# Designing a minibinder for an Rrf2 family regulator

The target is an Rrf2 family transcriptional regulator from the PVC group.

Target sequence: MRVSTRGRYGVRLMIELALQRGQEKLTLKAVARRQGISEKYLWQVAHALQKAGLIRATAGARGGYVLARPASAITLLDILTALEGDIHPVECVKRPGACDRSSTCAAREMWSEVGRKIAAVLGGVGLEGVAAQQRRISEAKAISYVI

Starting binder: GRSKAVRRVMAKVRRVMKNLDKYSEKEKFRYAKKILKKLAKHDDFTDDDLNELYQFASLVFQKHEELWDLAFFVVMNPGNEKLVKKFVREVEKV

Here is the predicted structure of the unmutated complex.
Amino acid sequence: MRVSTRGRYGVRLMIELALQRGQEKLTLKAVARRQGISEKYLWQVAHALQKAGLIRATAGARGGYVLARPASAITLLDILTALEGDIHPVECVKRPGACDRSSTCAAREMWSEVGRKIAAVLGGVGLEGVAAQQRRISEAKAISYVI
Amino acid sequence: GRSKAVRRVMAKVRRVMKNLDKYSEKEKFRYAKKILKKLAKHDDFTDDDLNELYQFASLVFQKHEELWDLAFFVVMNPGNEKLVKKFVREVEKV
């Protein structure tokens, strides 16, 4: 299974926003520059994230976004669902009543369990934890340059 | 540089955004319609201007998903008269 470019860029945007302290806003131009992402592509990503209630535009300032809820309340599952849709390994998991044979039922049940395990893994990865890890990596690099 | 017309539009956007709480939904839609129509008429909006226009559109339309999508596409495609006409028509239905 592969996370799309859209999903990867959305995670990078959410991490950048989570690294901001004290409800500081961040422009998509700044994110595009830092991450090496097309600003126009980030507009599409940000639009999807806003519609999902994960980020919001701020009033009265030149172009800025903040997290719509705390990083501790946002998971990788939330982000990827907003950008990729529901995570399903096969089509038949989307339609729970479509099973018509015993071997088909067993295979569908297996794929349904795989989907639940994938969702559980993604739901167990919090944005706050990822941002904290990113901060630790950045601080470790800064200390290395001082020595 | 930007034309005086574009600078005047952006000044109006900022003034409307600053006072957004004071306007009814109908008034907000009227402002957004008038402002976003200018994207069909001028080609010297900067990327910063377009980002600010999208922020404005988001604040106006975030409870109206279909209009919000259409406003997003209008801002993403400056100079597209067909998109602007569609946007105006859909806003007027509400």

All structures and effects on binding described here are computational predictions, not measurements.

## The binder's helices 3 and 4 around target W43 and H47

Taken together, the binder mutations K18D and Y54F appear to favor binding in the prediction, and this candidate becomes the template. On helix 3, Y54 hydrogen-bonds to target H47 and Q50, whereas F54 nestles among target L28, W43, A46 and Y65, a largely nonpolar patch that plausibly suits a ring without a hydroxyl. Binder S58 gains hydrogen bonds to target Q50 and Y65. Helix 1's D18 only grazes target A61, though the pair leaves each mutation's share open.

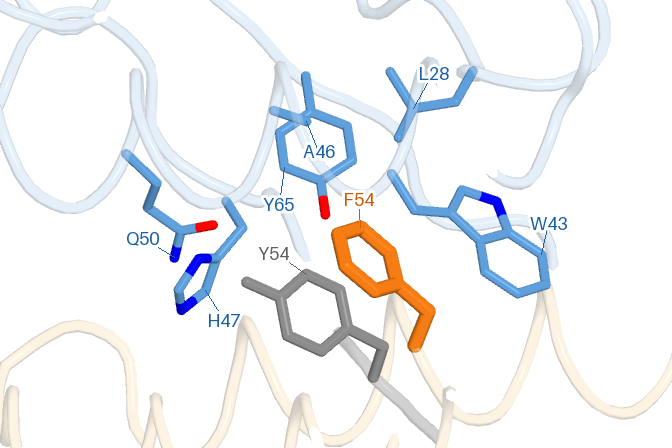
Y54F beside target L28, W43, A46, H47, Q50 and Y65, with the old side chain gray, the new one orange and target residues blue. Throughout, dashed lines are the polar contacts of just the one model drawn; the discussion ignores those that don't recur across predictions.

Our model suggests that F72Y has little effect on recognition of the target, so the template stays. On helix 4, F72 lies against target W43, Q44 and H47. Tyrosine keeps Q44 and H47 but loses W43, so the retained ring may be enough.

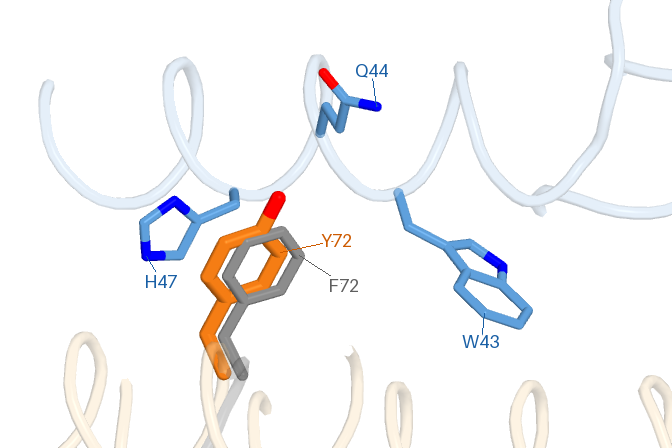
F72Y with target W43, Q44 and H47.

N51I with D69Q is expected to weaken binding sharply. In the template, helix 3's N51 hydrogen-bonds to target W43, while helix 4's D69 hydrogen-bonds to target H47 and forms a salt bridge with K51. Isoleucine has no polar side chain and glutamine no charge, but the candidate cannot be placed reliably, so neither loss can be singled out.

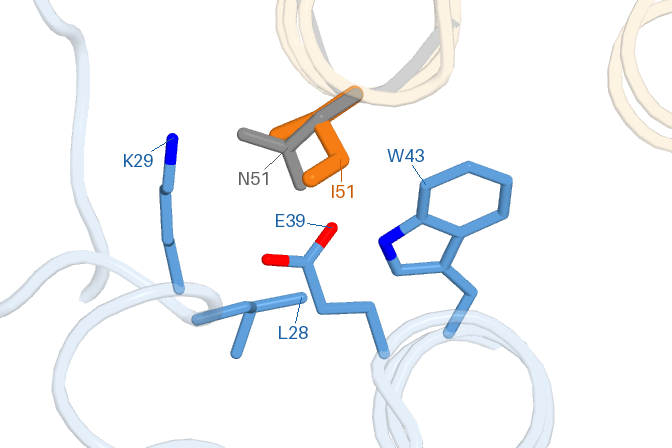
N51I, overlaid on the template's pose, near target L28, K29, E39 and W43.

For L59G with D69Y, the computed verdict is much worse binding. Helix 3's L59 normally covers target A57, T58 and A59. Glycine removes that side chain and may loosen the helix, while tyrosine removes the charge facing target K51. No dependable complex emerges to separate these explanations.

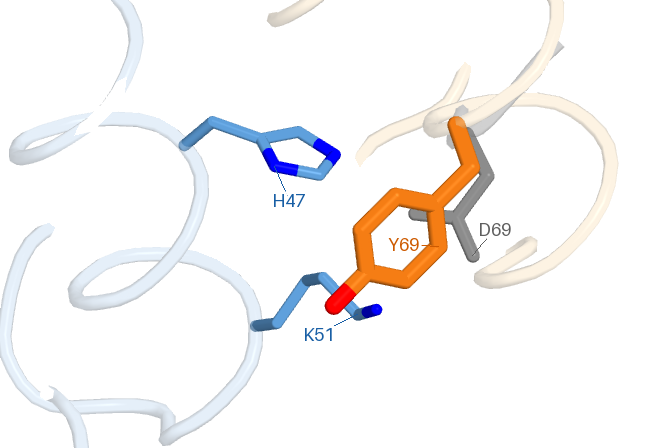
D69Y, overlaid on the template's pose, with target H47 and K51.

Combining D18F and L59R brings a predicted loss in complex formation. F18 has no lasting target contact, and R59 keeps only target A59 of the leucine's partners. Binder Q55 also loses its hydrogen bonds to the backbone of target T58 and G64. A long, charged side chain may fit this stretch poorly, although D18F could contribute.

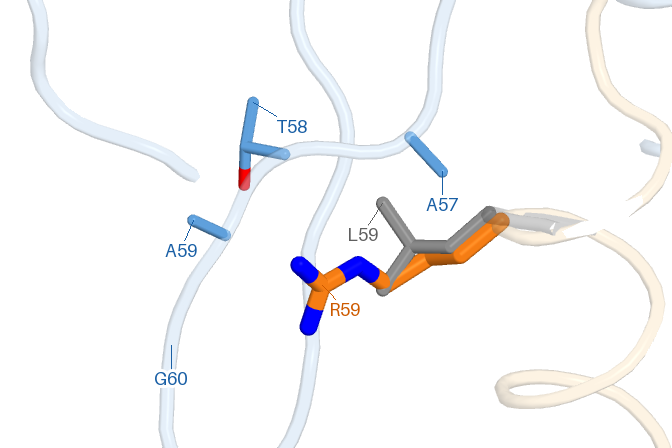
L59R beside target A57, T58, A59 and G60.

The candidate carrying D48E and F72E is modelled as a far weaker binder than the template. Helix 3's D48 forms a salt bridge with target K29 and lies near the like-charged E39, so a longer acid could shift that balance. F72E replaces a ring with a charge. With no trustworthy pose, either could be responsible.

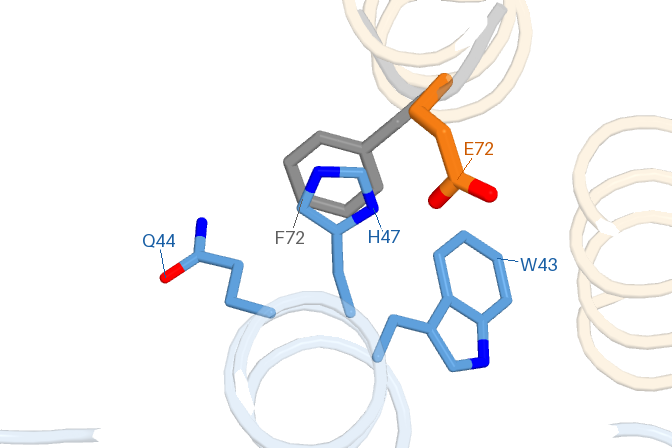
F72E with target W43, Q44 and H47.

## The contacts with target K51, W43 and Q50

As a pair, K4R and E65N appear to favor binding strongly in the model, and both enter the template. Position 4, on helix 1, has no regular target contact with either side chain. On helix 4, N65 stays against target K51 but trades the glutamate's salt bridge for a hydrogen bond to the K51 backbone. A shorter, neutral side chain may fit better there, but the contacts do not fully explain so large a gain, and neither mutation is tested alone.

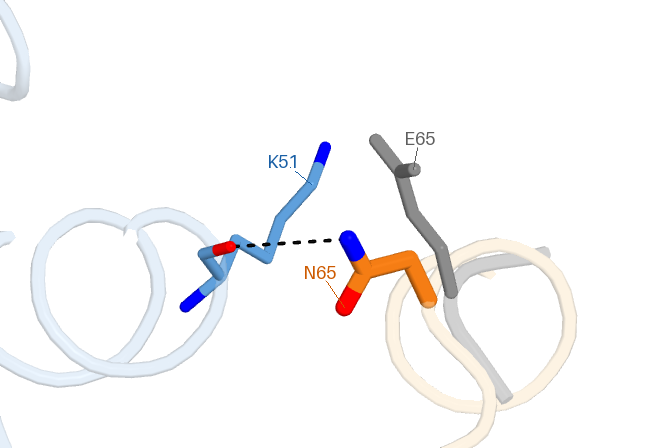
E65N beside target K51.

The model suggests that L50F leaves recognition essentially unchanged, and it is not kept. Leucine and phenylalanine both rest against target W43 from helix 3, so this spot seems to accept either hydrophobic shape. New contacts from binder N51 to target E39 and binder M76 to target K40 bring no clear benefit.

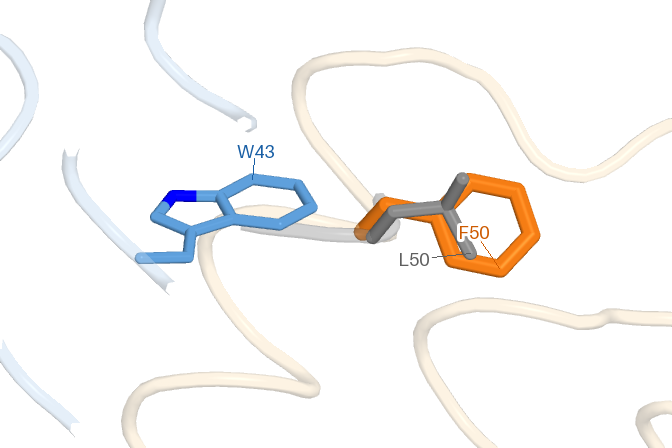
L50F beside target W43.

Q62L with F72L is expected to weaken binding greatly. From the loop between helices 3 and 4, Q62 hydrogen-bonds to target Q50 and the backbone of A57, which a leucine side chain cannot do. F72L also removes the ring facing target W43, Q44 and H47. The predicted complex is too uncertain to show which matters more.

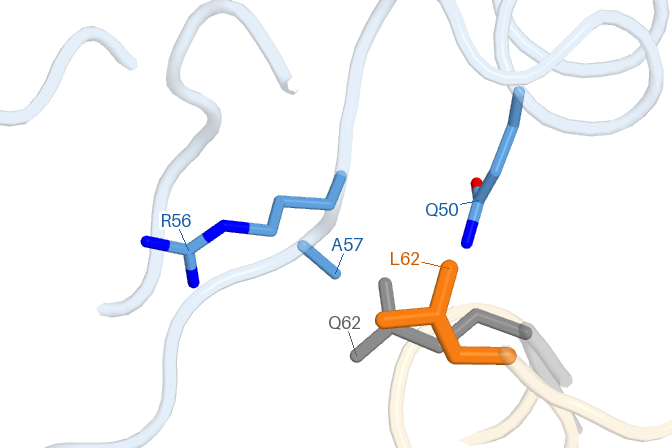
Q62L, overlaid on the template's pose, near target Q50, R56 and A57.

## The target's L28 patch and H47–K51 face

With D48E and F54T, computed binding is much worse. Glutamate keeps the charge facing target K29 but lengthens its reach, while threonine is probably too small and polar to replace the ring among target L28, W43 and A46. No reliable pose is found, and the mutations' effects remain entangled.

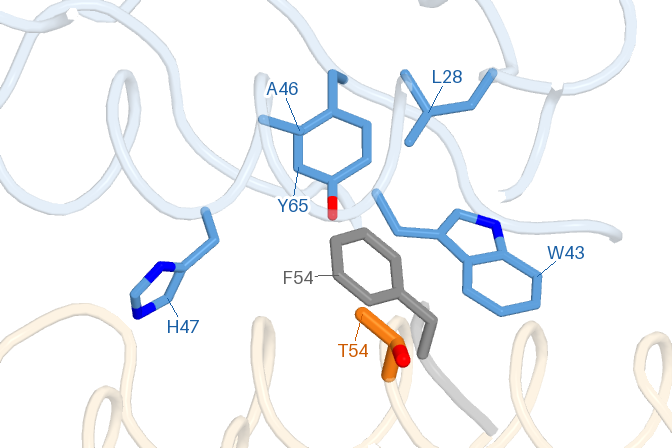
F54T with target L28, W43, A46, H47 and Y65.

Reverting position 54 with F54Y causes a large predicted loss in complex formation. Tyrosine resumes its hydrogen bonds to target H47 and Q50 and gives up the contacts with L28, W43 and A46. Binder S58 loses its hydrogen bonds to target Q50 and Y65. This single mutation isolates the hydroxyl, which seems to draw the ring toward polar partners at the cost of better nonpolar packing.

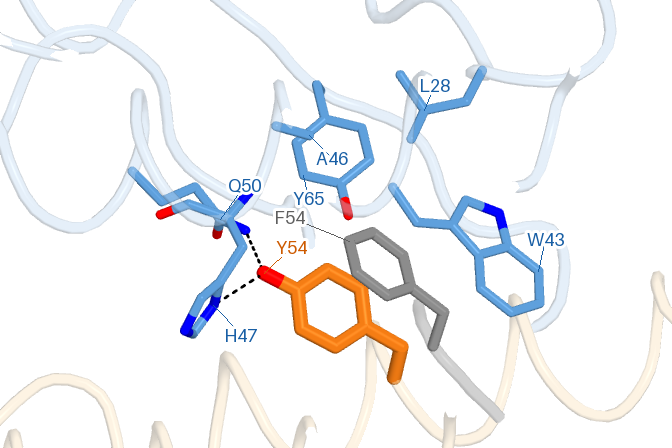
F54Y among target L28, W43, A46, H47, Q50 and Y65.

The D69N candidate is predicted to bind far more weakly than the template. Asparagine keeps the hydrogen bond to target H47 but loses both the salt bridge and the close contact with K51. Since the side chains are nearly the same size, the negative charge is the likely requirement, consistent with the earlier candidates carrying glutamine or tyrosine here.

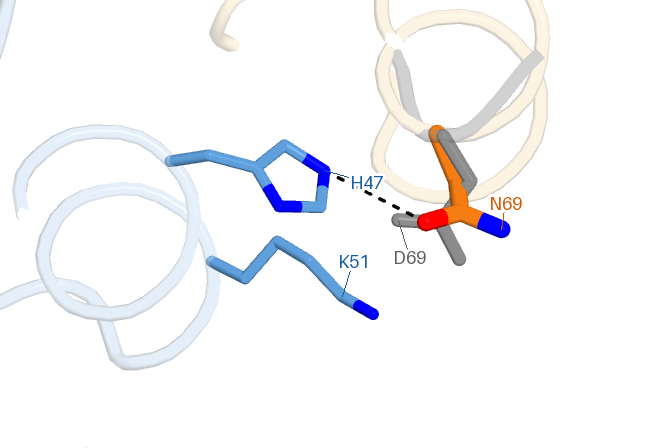
D69N with target H47 and K51.

## Helix 3, the target's T58–G64 loop and the W43 surface

Taken on its own, Q55H appears to favor binding in the prediction and joins the template. Like glutamine, this helix 3 histidine lies against target G63 and Y65 and hydrogen-bonds to the G64 backbone. It also bonds to the backbone of target T58. A rigid ring with nitrogens on either side may be well suited to bridging this loop.

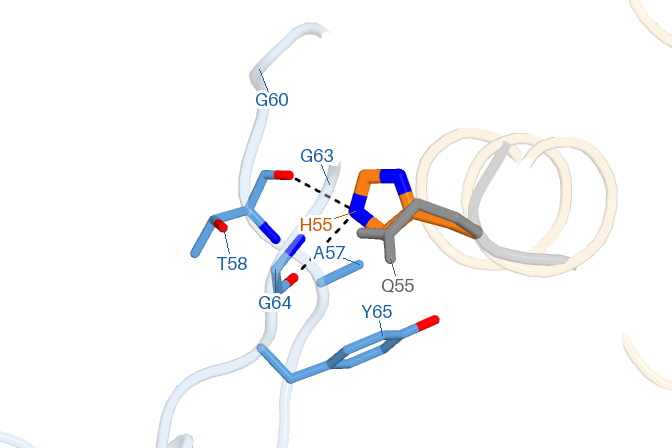
Q55H with target A57, T58, G60, G63, G64 and Y65.

Our model suggests that N51D with F72V hinders recognition. D51 retains the hydrogen bond to target W43 but puts a negative charge near target E39, while V72 reaches only target H47, losing W43 and Q44. Repulsion and reduced packing could both contribute. Binder H55 also loses its bond to target G64, and new helix 1 contacts with target A61 do not compensate.

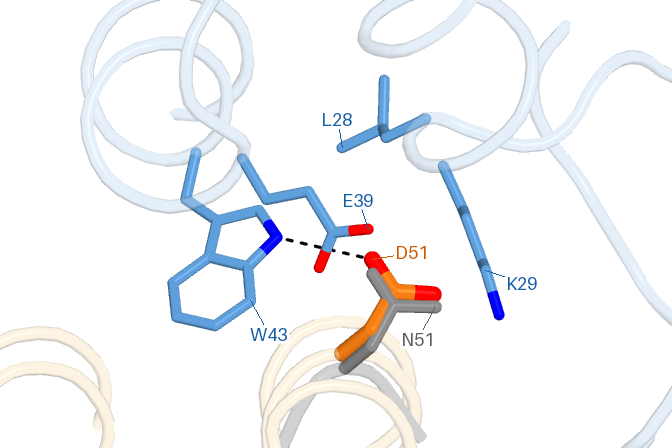
N51D near target L28, K29, E39 and W43.

E52Q is expected to leave binding about as it is, and the template is unchanged. Although position 52 is on helix 3, neither side chain engages the target consistently, which probably explains why its charge matters little.

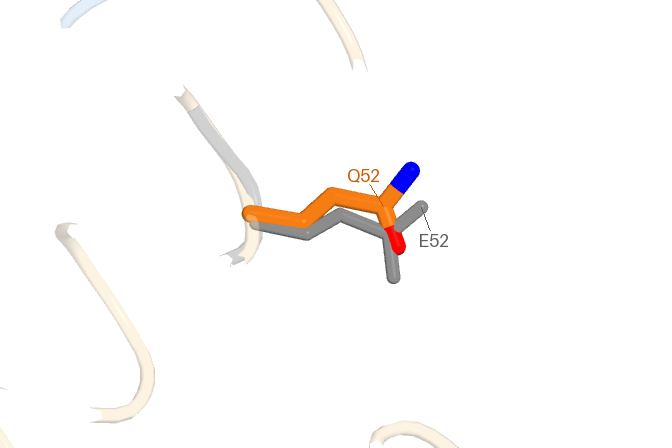
E52Q, with no target residue close enough to draw.

The computed verdict on L59V with F72V is much worse binding. V59 keeps target A57 and A59 but loses T58, and V72 again touches only target H47. Binder F54 loses target A46, and binder Q62 its hydrogen bond to target Q50. Shrinking both side chains probably leaves the interface underfilled, though neither is isolated.

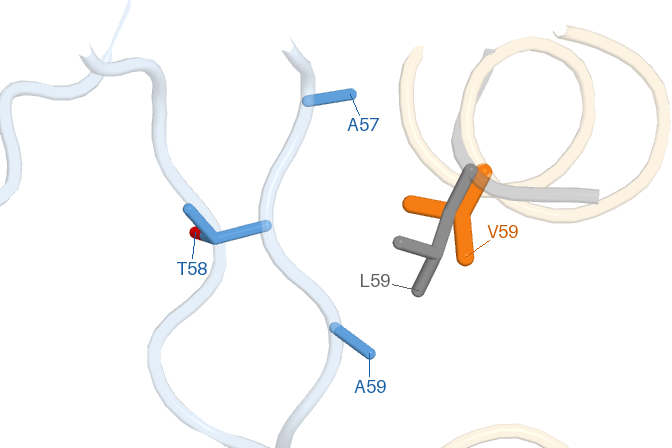
L59V beside target A57, T58 and A59.

The candidate with F54D and F72W is predicted to be far weaker than the template. Aspartate puts a charge where the ring meets target L28, W43 and A46, and tryptophan adds bulk where F72 meets target W43, Q44 and H47. Without a credible pose, tryptophan cannot be judged separately.

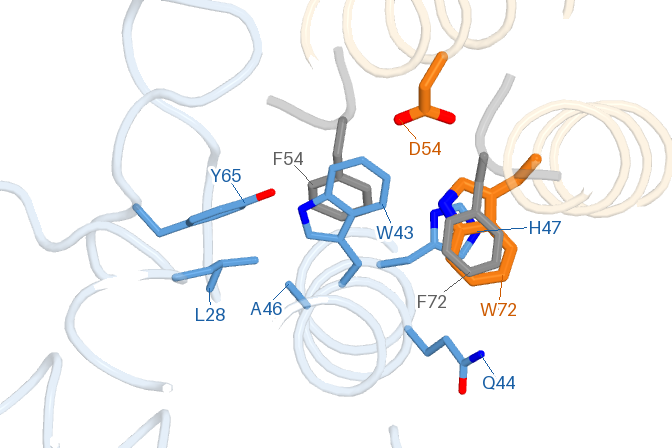
F54D and F72W with target L28, W43, Q44, A46, H47 and Y65.

## The final interface

The best design carries K4R, K18D, Y54F, Q55H and E65N. It is predicted to bind far better than the starting binder, with a confidently modelled interface.

Final binder: GRSRAVRRVMAKVRRVMDNLDKYSEKEKFRYAKKILKKLAKHDDFTDDDLNELFHFASLVFQKHNELWDLAFFVVMNPGNEKLVKKFVREVEKV

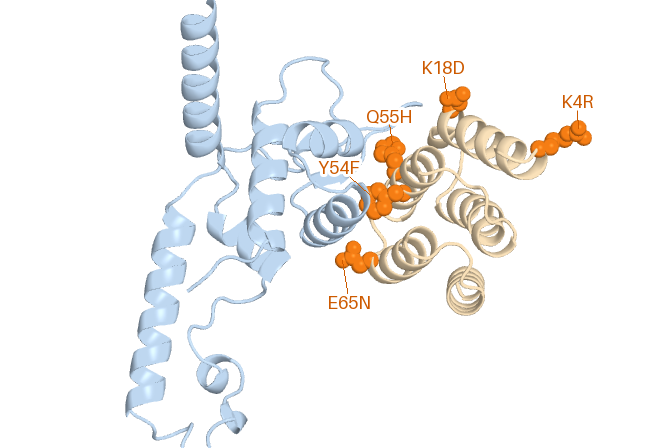
The final complex, with the target pale blue, the binder pale orange and side chains that differ from the start as orange spheres.

The predictions favor a binder that surrounds target W43 and H47 with helices 3 and 4. The clearest preferences, each backed by a single mutation, are phenylalanine at 54 for the target's L28, W43 and A46 patch, aspartate at 69 for target K51 and H47, and histidine at 55 for the target's loop backbone. Avoid a hydroxyl on the ring at 54 or a neutral side chain at 69.

Binder position 72 accepts phenylalanine or tyrosine, 50 accepts leucine or phenylalanine, and 52 accepts glutamate or glutamine. Evidence from paired mutations is less direct, but supports keeping D48 near target K29, the neutral, polar N51 beside target W43, L59 over target A57–A59, and Q62 bonded to target Q50 and A57. It also favors N65 beside target K51, tested only with R4. The predictions suggest caution about shrinking 59 or 72, or introducing charge at 51, 54, 59 or 72.